Designing a minibinder against a PadR-like transcriptional regulator

The target is a PadR-like family transcriptional regulator from the Terrabacteria group.

Target sequence: MDTSALLTQMRRGALEACVLALLEDEARYGFELVQRLGQAPALLTSEGTIYPLLSRLHRERLVETEWRESPAGPPRKYYRLTPRGREALAVFRQQWVEFRDAVDGVLGTSRTGGDTWSATVTPTTESGT

Starting binder: MSNEEIAEDLRRRIARVQEQLAELRAQGKGGDPENKEFKWLLYELERLHDELEDVEERIKEEQ

In silico complex, binder last:
């Protein structure tokens, strides 16, 4: 199994929503997004992948852009969430919980310490097929 | 130069910057936001993607 390719595919599916979440409370510029996502290597292992993603989010009207002066260099392009982007993020959050739980259930990787339940979550695990 | 040709040139330049970022990572310098060469390459990459986005929008308008 090519684990590197599999991880790349898994990251792509979630990374867009993580970018939207980082823009939920304030506008941010691209380098700032790289810095914040870089603190989570499971999400971002190549810094350059953020910019095609931002371009796609802009084309889909999930974010909008504003140029601002920079004190020490060229103007910076700030990204902010649009109303459509806020809606997309809200939908993703709801669907992600169901998706995550389904995948974990089939893979047998259900979290025991991440829920509101105690560490002794029910031991019965079923993959129905 | 047509917009399609400009877009292809920008894609080639983007690929070169990505190779330079990969080289920095191979040298143990990748992922450090305080490294000036790393920051400069990220600024360049952002600029190239901005230019590509503008050109791609023009291509759509030509259709």
């Amino acid at each position: 199994m090519d684990t590197s390719a599999l991880l790349t595919q898994m990251r792509r599916g979630a990374l867009e929503a993580c970018v939207l979440a980082l823009l939920e409370d304030e506008a941010r510029y691209g380098f700032e997004l790289v810095q914040r996502l870089g603190q989570a290597p499971a999400l971002l292992t190549s810094e350059g992948t953020i910019y095609p993603l931002l371009s796609r989010l802009h084309r889909e009207r999930l974010v909008e852009t504003e140029w601002r002066e920079s004190p020490a260099g060229p103007p910076r392009k700030y990204y902010r969430l649009t109303p459509r982007g806020r809606e997309a993020l809200a939908v993703f959050r709801q669907q992600w919980v169901e998706f995550r739980d389904a995948v974990d259930g089939v893979l047998g990787t259900s979290r025991t310490g991440g829920d509101t339940w105690s560490a002794t979550v029910t031991p019965t695990t079923e993959s129905g097929t | 130069m047509s917009n399609e040709e400009i877009a292809e040139d920008l894609r080639r330049r983007i690929a070169r910057v990505q190779e330079q970022l990969a080289e920095l990572r191979a040298q143990g310098k990748g992922g450090d936001p305080e490294n000036k060469e790393f920051k400069w390459l990220l600024y360049e990459l952002e600029r190239l993607h901005d230019e590509l986005e503008d050109v791609e929008e023009r291509i759509k308008e030509e259709q």

All structures and outcomes here are computed rather than measured, with each predicted complex scored at its binding interface.

1. What does R25M/F38L/E53H do to the starting binder? It leaves the score about level. The starting design has no reliably predicted pose, so there are no earlier contacts to compare. In the mutant, Met25 rests on target Glu47, Leu38 on target Phe31 and His53 on target His58, yet these bring no clear advantage. The starting design remains the current lead.

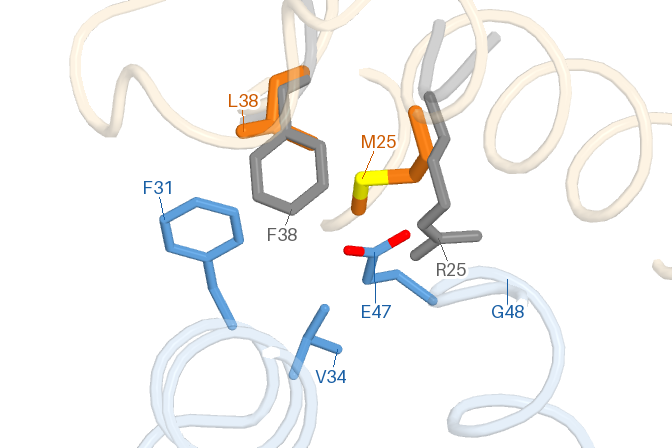
R25M and F38L near target Phe31, Val34, Glu47 and Gly48, with the old binder overlaid on the new pose, old side chains gray, new ones orange and target residues blue. These views use one predicted model apiece and draw its polar contacts as dashes; a bond that most other predictions lack is treated as absent in the text.

2. How does Q18L fare? It is far superior by the score. Where the glutamine had no dependable placement, Leu18 in the binder's first helix lies against target Glu47 and Gly48. Glycine leaves the target's backbone exposed, and a nonpolar side chain can plausibly cover that spot and the neighboring glutamate's carbon stem. This mutant becomes the current lead.

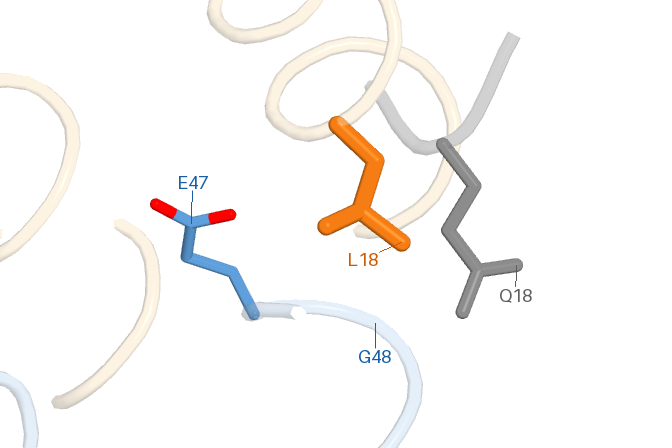
Q18L beside target Glu47 and Gly48.

3. What happens with L18Q/Y43L/E46Q? By the score, it is far inferior, and the pose becomes uncertain again. In the current lead, Leu18 covers target Glu47 and Gly48, Tyr43 meets target Trp67, Pro74 and Pro75, and Glu46 touches target Trp67 and hydrogen-bonds to target Tyr51. Undoing Q18L is the likeliest cause, though the other substitutions may contribute.

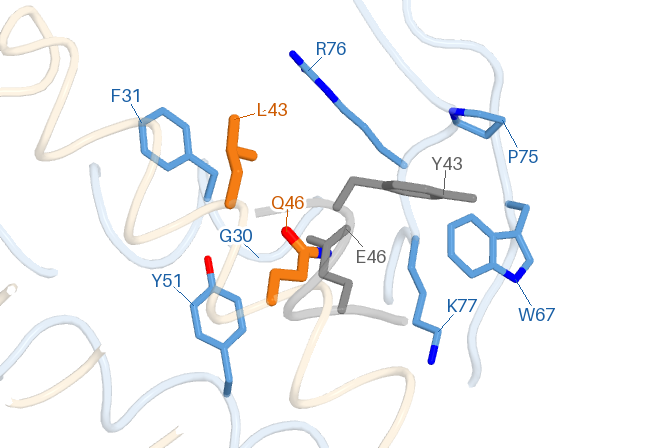
E46Q and Y43L with target Gly30, Phe31, Tyr51, Trp67, Pro75, Arg76 and Lys77.

4. And K39Q/Y43L/E46S, all in the second helix? This mutant is superior by the score. Gln39 stays on target Pro74 but lacks the lysine's hydrogen bond to the target Ala72 backbone. Leu43 keeps only target Trp67, while Ser46 lies against target Tyr51 and hydrogen-bonds to target Lys77.

Elsewhere, binder Pro33 and Glu34 engage target Arg76, and binder Lys36 reaches target Ala72. Binder Arg47 and Asp50 let go of target Trp67, and binder Glu53 loses its hydrogen bond to target His58. Smaller side chains may let the helix settle differently, but no single substitution can be credited. All three are carried forward.

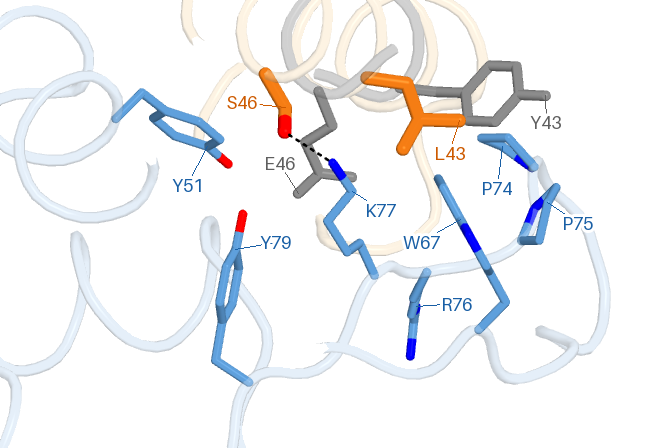
E46S and Y43L among target Tyr51, Trp67, Pro74, Pro75, Arg76, Lys77 and Tyr79.

5. Where does L42V/L43M/D50Y stand? It is far inferior by the score, with no trustworthy pose. The current lead sets Leu42 against target Phe31 and Tyr51 and Leu43 against target Trp67, while Asp50 hydrogen-bonds to target Ser55 and forms a salt bridge with target Lys77. Valine has less reach and tyrosine lacks the negative charge, so either could be responsible.

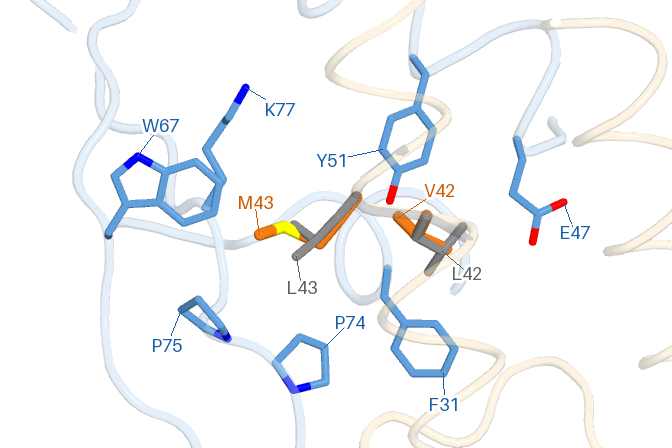
L42V and L43M overlaid on the earlier design's pose, with target Phe31, Glu47, Tyr51, Trp67, Pro74, Pro75 and Lys77.

6. What comes of K36Y/L43Q/E57D? The result is far inferior by the score. Binder residue 36 shifts from target Ala72 to Gly73, and Asp57 preserves the salt bridge with target Arg59. Gln43 keeps target Trp67 and adds target Pro74 and a hydrogen bond to the target Pro75 backbone. These contacts do not explain the drop, although burying a polar amide beside tryptophan may be costly.

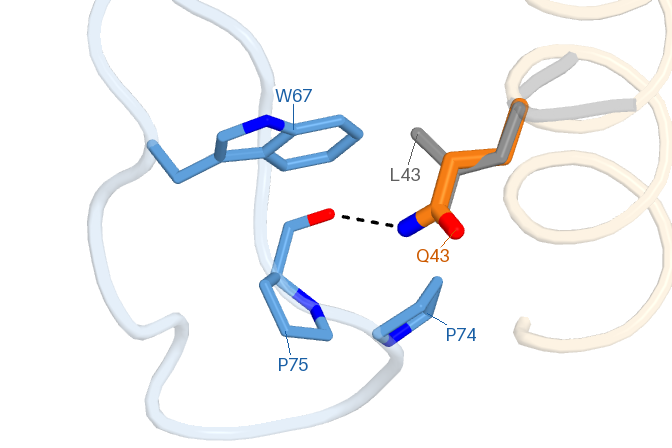
L43Q next to target Trp67, Pro74 and Pro75.

7. How does E34D/K36H/L43Q compare? It too is far inferior by the score. Asp34 retains the salt bridge to target Arg76. His36 spreads from target Ala72 onto Gly73 and Pro74, adding a backbone hydrogen bond, and Gln43 again bonds to the target Pro75 backbone. Extra contacts evidently do not guarantee a better design. This mutant and the last both carry L43Q and replace Lys36, which makes both changes suspect.

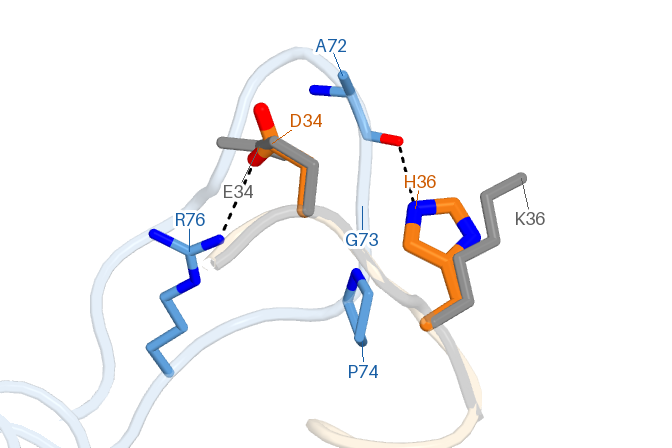
K36H and E34D beside target Ala72, Gly73, Pro74 and Arg76.

8. What is the effect of E53Y alone? The score is essentially unchanged. Tyr53 lies along target Arg56 and Arg59 as the glutamate did, but leaves target Ser55. Binder Lys36 gains target Gly73, while binder Glu57 loses its salt bridge with target Arg59. Both acids and aromatic rings pair well with arginine, so this may be an even trade. The current lead stays.

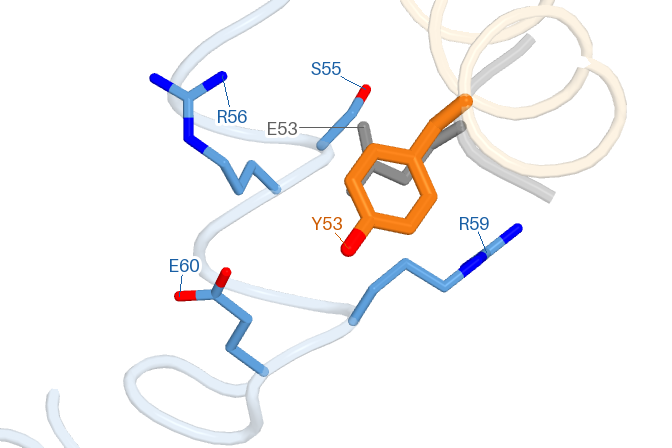
E53Y with target Ser55, Arg56, Arg59 and Glu60.

9. Does E51D make a difference? Yes, it is inferior by the score. Neither side chain at this binder position holds a lasting contact with the target, and the only change is that binder Leu42 now touches target Glu47. The contacts offer no explanation, but aspartate favors helices less than glutamate and may unsettle the second helix.

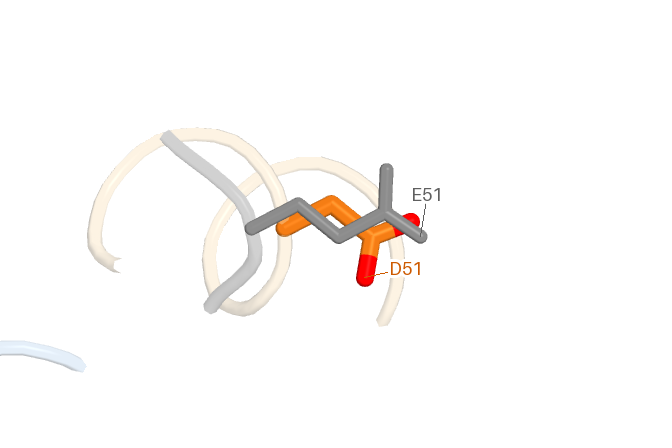
E51D, with no target residue close enough to be drawn.

10. What about L18T? By the score, this mutant is inferior. Thr18 fails to hold the leucine's contacts with target Glu47 and Gly48, and a new contact between binder Leu42 and target Glu47 does not compensate. Threonine is shorter and, like the original glutamine, more polar, which suggests that this site needs nonpolar reach.

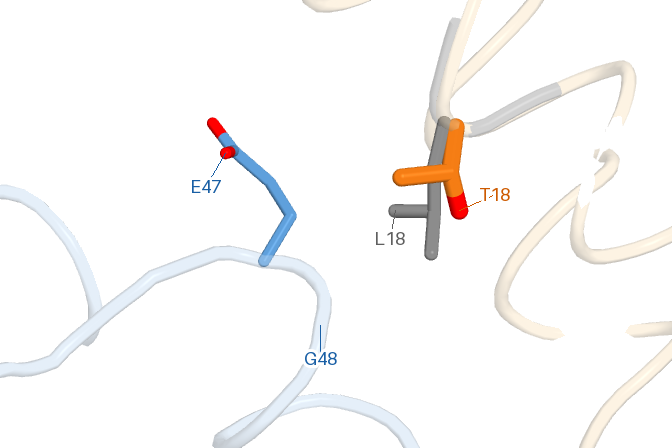
L18T near target Glu47 and Gly48.

11. How does L21F/L43F/E53K turn out? It is far inferior by the score. Phe21 stays on target Glu47, and Phe43 extends from target Trp67 to Pro74 and Pro75. Lys53 leaves target Ser55, Arg56 and Arg59 for His58, perhaps repelled by the arginines. Binder Ser46 gains target Trp67, but binder Pro33 loses its hydrogen bond to target Arg76, and binder Lys36 and Leu45 lose target Ala72 and Glu47, respectively. Added bulk, reversed charge or both may displace the binder.

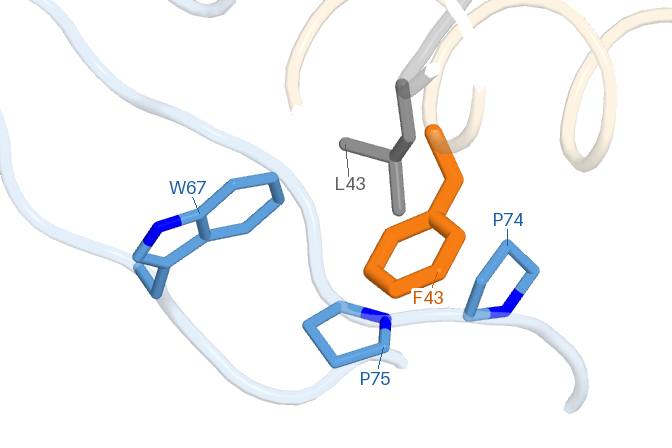
L43F against target Trp67, Pro74 and Pro75.

12. What does E34D/L41A/E53Y bring? It is superior by the score. Asp34, in the binder's loop, keeps the salt bridge to target Arg76, and neither leucine nor alanine at binder position 41 steadily touches the target. Tyr53 again lies on target Arg56 and Arg59. The latter gains contact with binder Asp50 and loses its salt bridge to binder Glu57.

Since E53Y alone was neutral, the gain presumably involves E34D, L41A or the combination, though the contacts do not settle which. This mutant becomes the current lead.

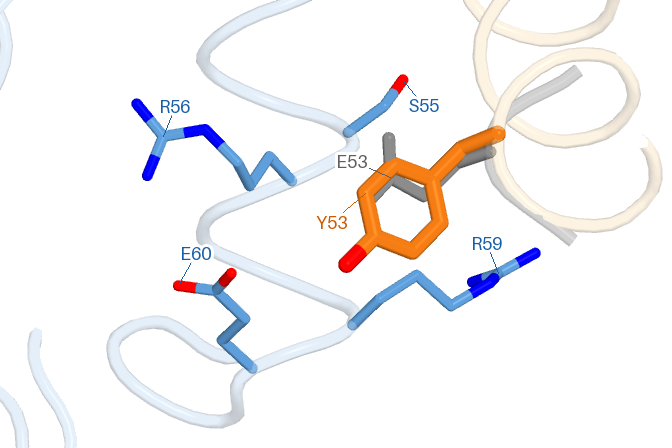
E53Y alongside target Ser55, Arg56, Arg59 and Glu60.

13. How does the design respond to L42F? It becomes far inferior by the score. Phe42 keeps the leucine's contacts with target Phe31 and Tyr51 and adds target Glu47, while binder Asp50 slips off target Arg59. The ring may be too large for this space. The smaller valine also appeared in an inferior mutant, so leucine seems a close fit.

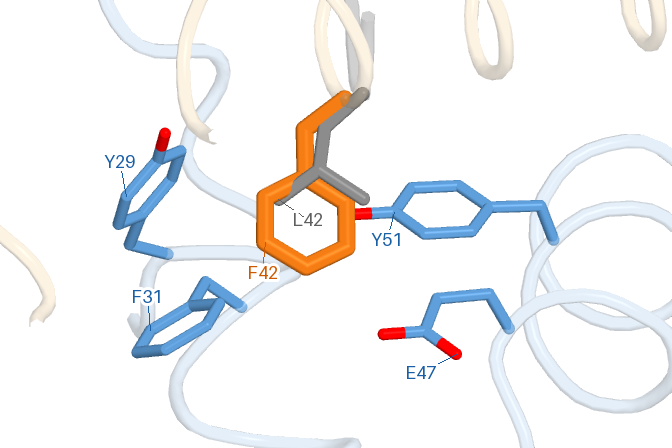
L42F among target Tyr29, Phe31, Glu47 and Tyr51.

14. What follows from W40L/L43I/H49W? The score marks it as far inferior. Leu40 still meets target Pro74, Ile43 touches target Pro74 as well as Trp67, and Trp49 keeps target Tyr51 and Pro52. Binder Lys36 moves from target Ala72 to Gly73, and binder Asp50 leaves target Arg59. With the partners so similar, altered side-chain shape may be the problem, but the cause is unresolved.

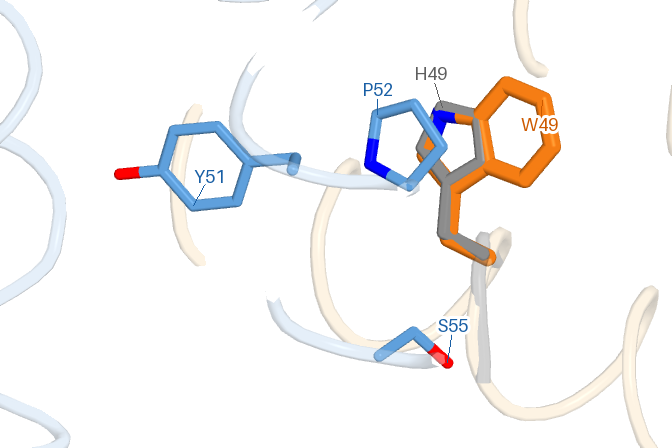
H49W beside target Tyr51, Pro52 and Ser55.

15. How does P33I/K36E/D50Q perform? It is far inferior by the score, and none of the new residues holds on to the target. Gone are Pro33's contacts with target Phe31 and Arg76, Lys36's with target Ala72, and Asp50's with target Ser55, Arg59 and Lys77. Even binder Leu18 leaves target Glu47 and Gly48. Losing the proline's rigidity or the aspartate's charge could explain so broad a shift, though neither is tested alone.

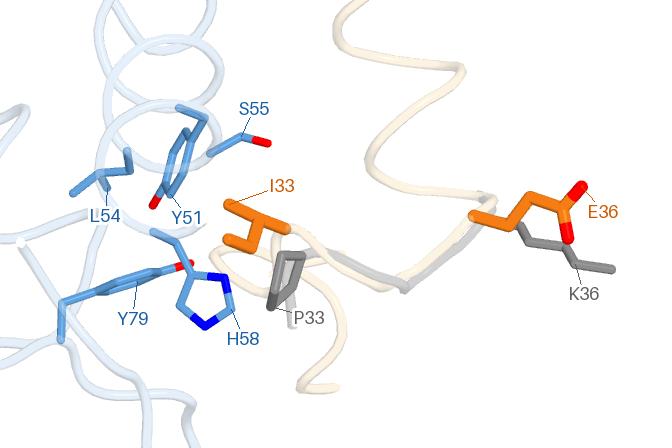
P33I and K36E with the old binder overlaid on the new pose, near target Tyr51, Leu54, Ser55, His58 and Tyr79.

16. What does H49Y do? It is about equal by the score. Tyr49 rests on target Tyr51 and Pro52 just as histidine does, so either ring appears to serve. Binder Asp50 loses its packing against target Arg59, which suggests that this contact matters little by itself. The current lead is kept.

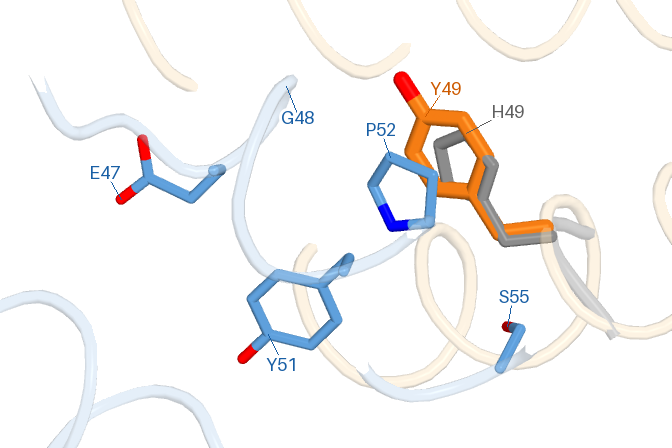
H49Y with target Glu47, Gly48, Tyr51, Pro52 and Ser55.

The best design overall is mutant 12, which carries Q18L/E34D/K39Q/L41A/Y43L/E46S/E53Y. It has a confidently predicted interface and is far superior to the start by the score.

Final binder: MSNEEIAEDLRRRIARVLEQLAELRAQGKGGDPDNKEFQWALLELSRLHDELYDVEERIKEEQ

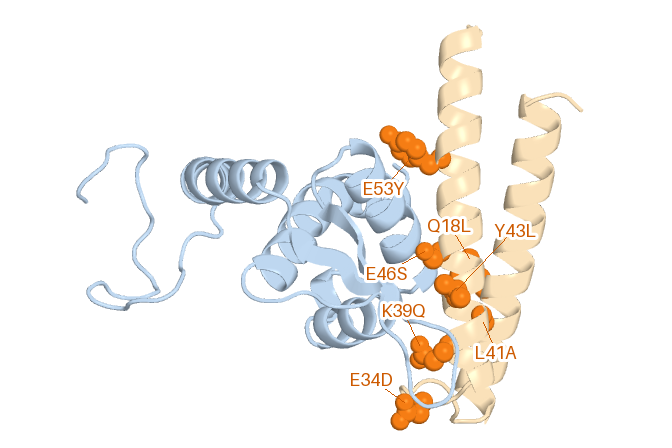
The final complex, with the target pale blue, the binder pale orange and side chains that differ from the start as orange spheres.

What does this target want from a binder? The predictions most clearly favor leucine at binder position 18, over target Glu47 and Gly48, and at 42, against target Phe31 and Tyr51. In the final model, binder Leu21, Arg25 and Leu45 also surround target Glu47, and binder Phe38 meets target Phe31.

On less direct evidence, they favor binder Leu43 on target Trp67, Gln39 and Trp40 on target Pro74, and Lys36 on target Ala72. The target's basic residues appear to suit acidic or polar partners: binder Pro33's backbone and an acid at 34 for target Arg76, binder Ser46 and Asp50 for target Lys77, and binder Asp54 for target Arg59. Binder position 49 accepts histidine or tyrosine, and 53 accepts glutamate or tyrosine.

The predictions disfavor glutamine or threonine at binder position 18, phenylalanine at 42 and aspartate at 51. Replacing binder Lys36, Leu43 or Asp50 also looks risky, though each was changed only in combination. Adding bulk or contacts does not reliably improve predicted binding.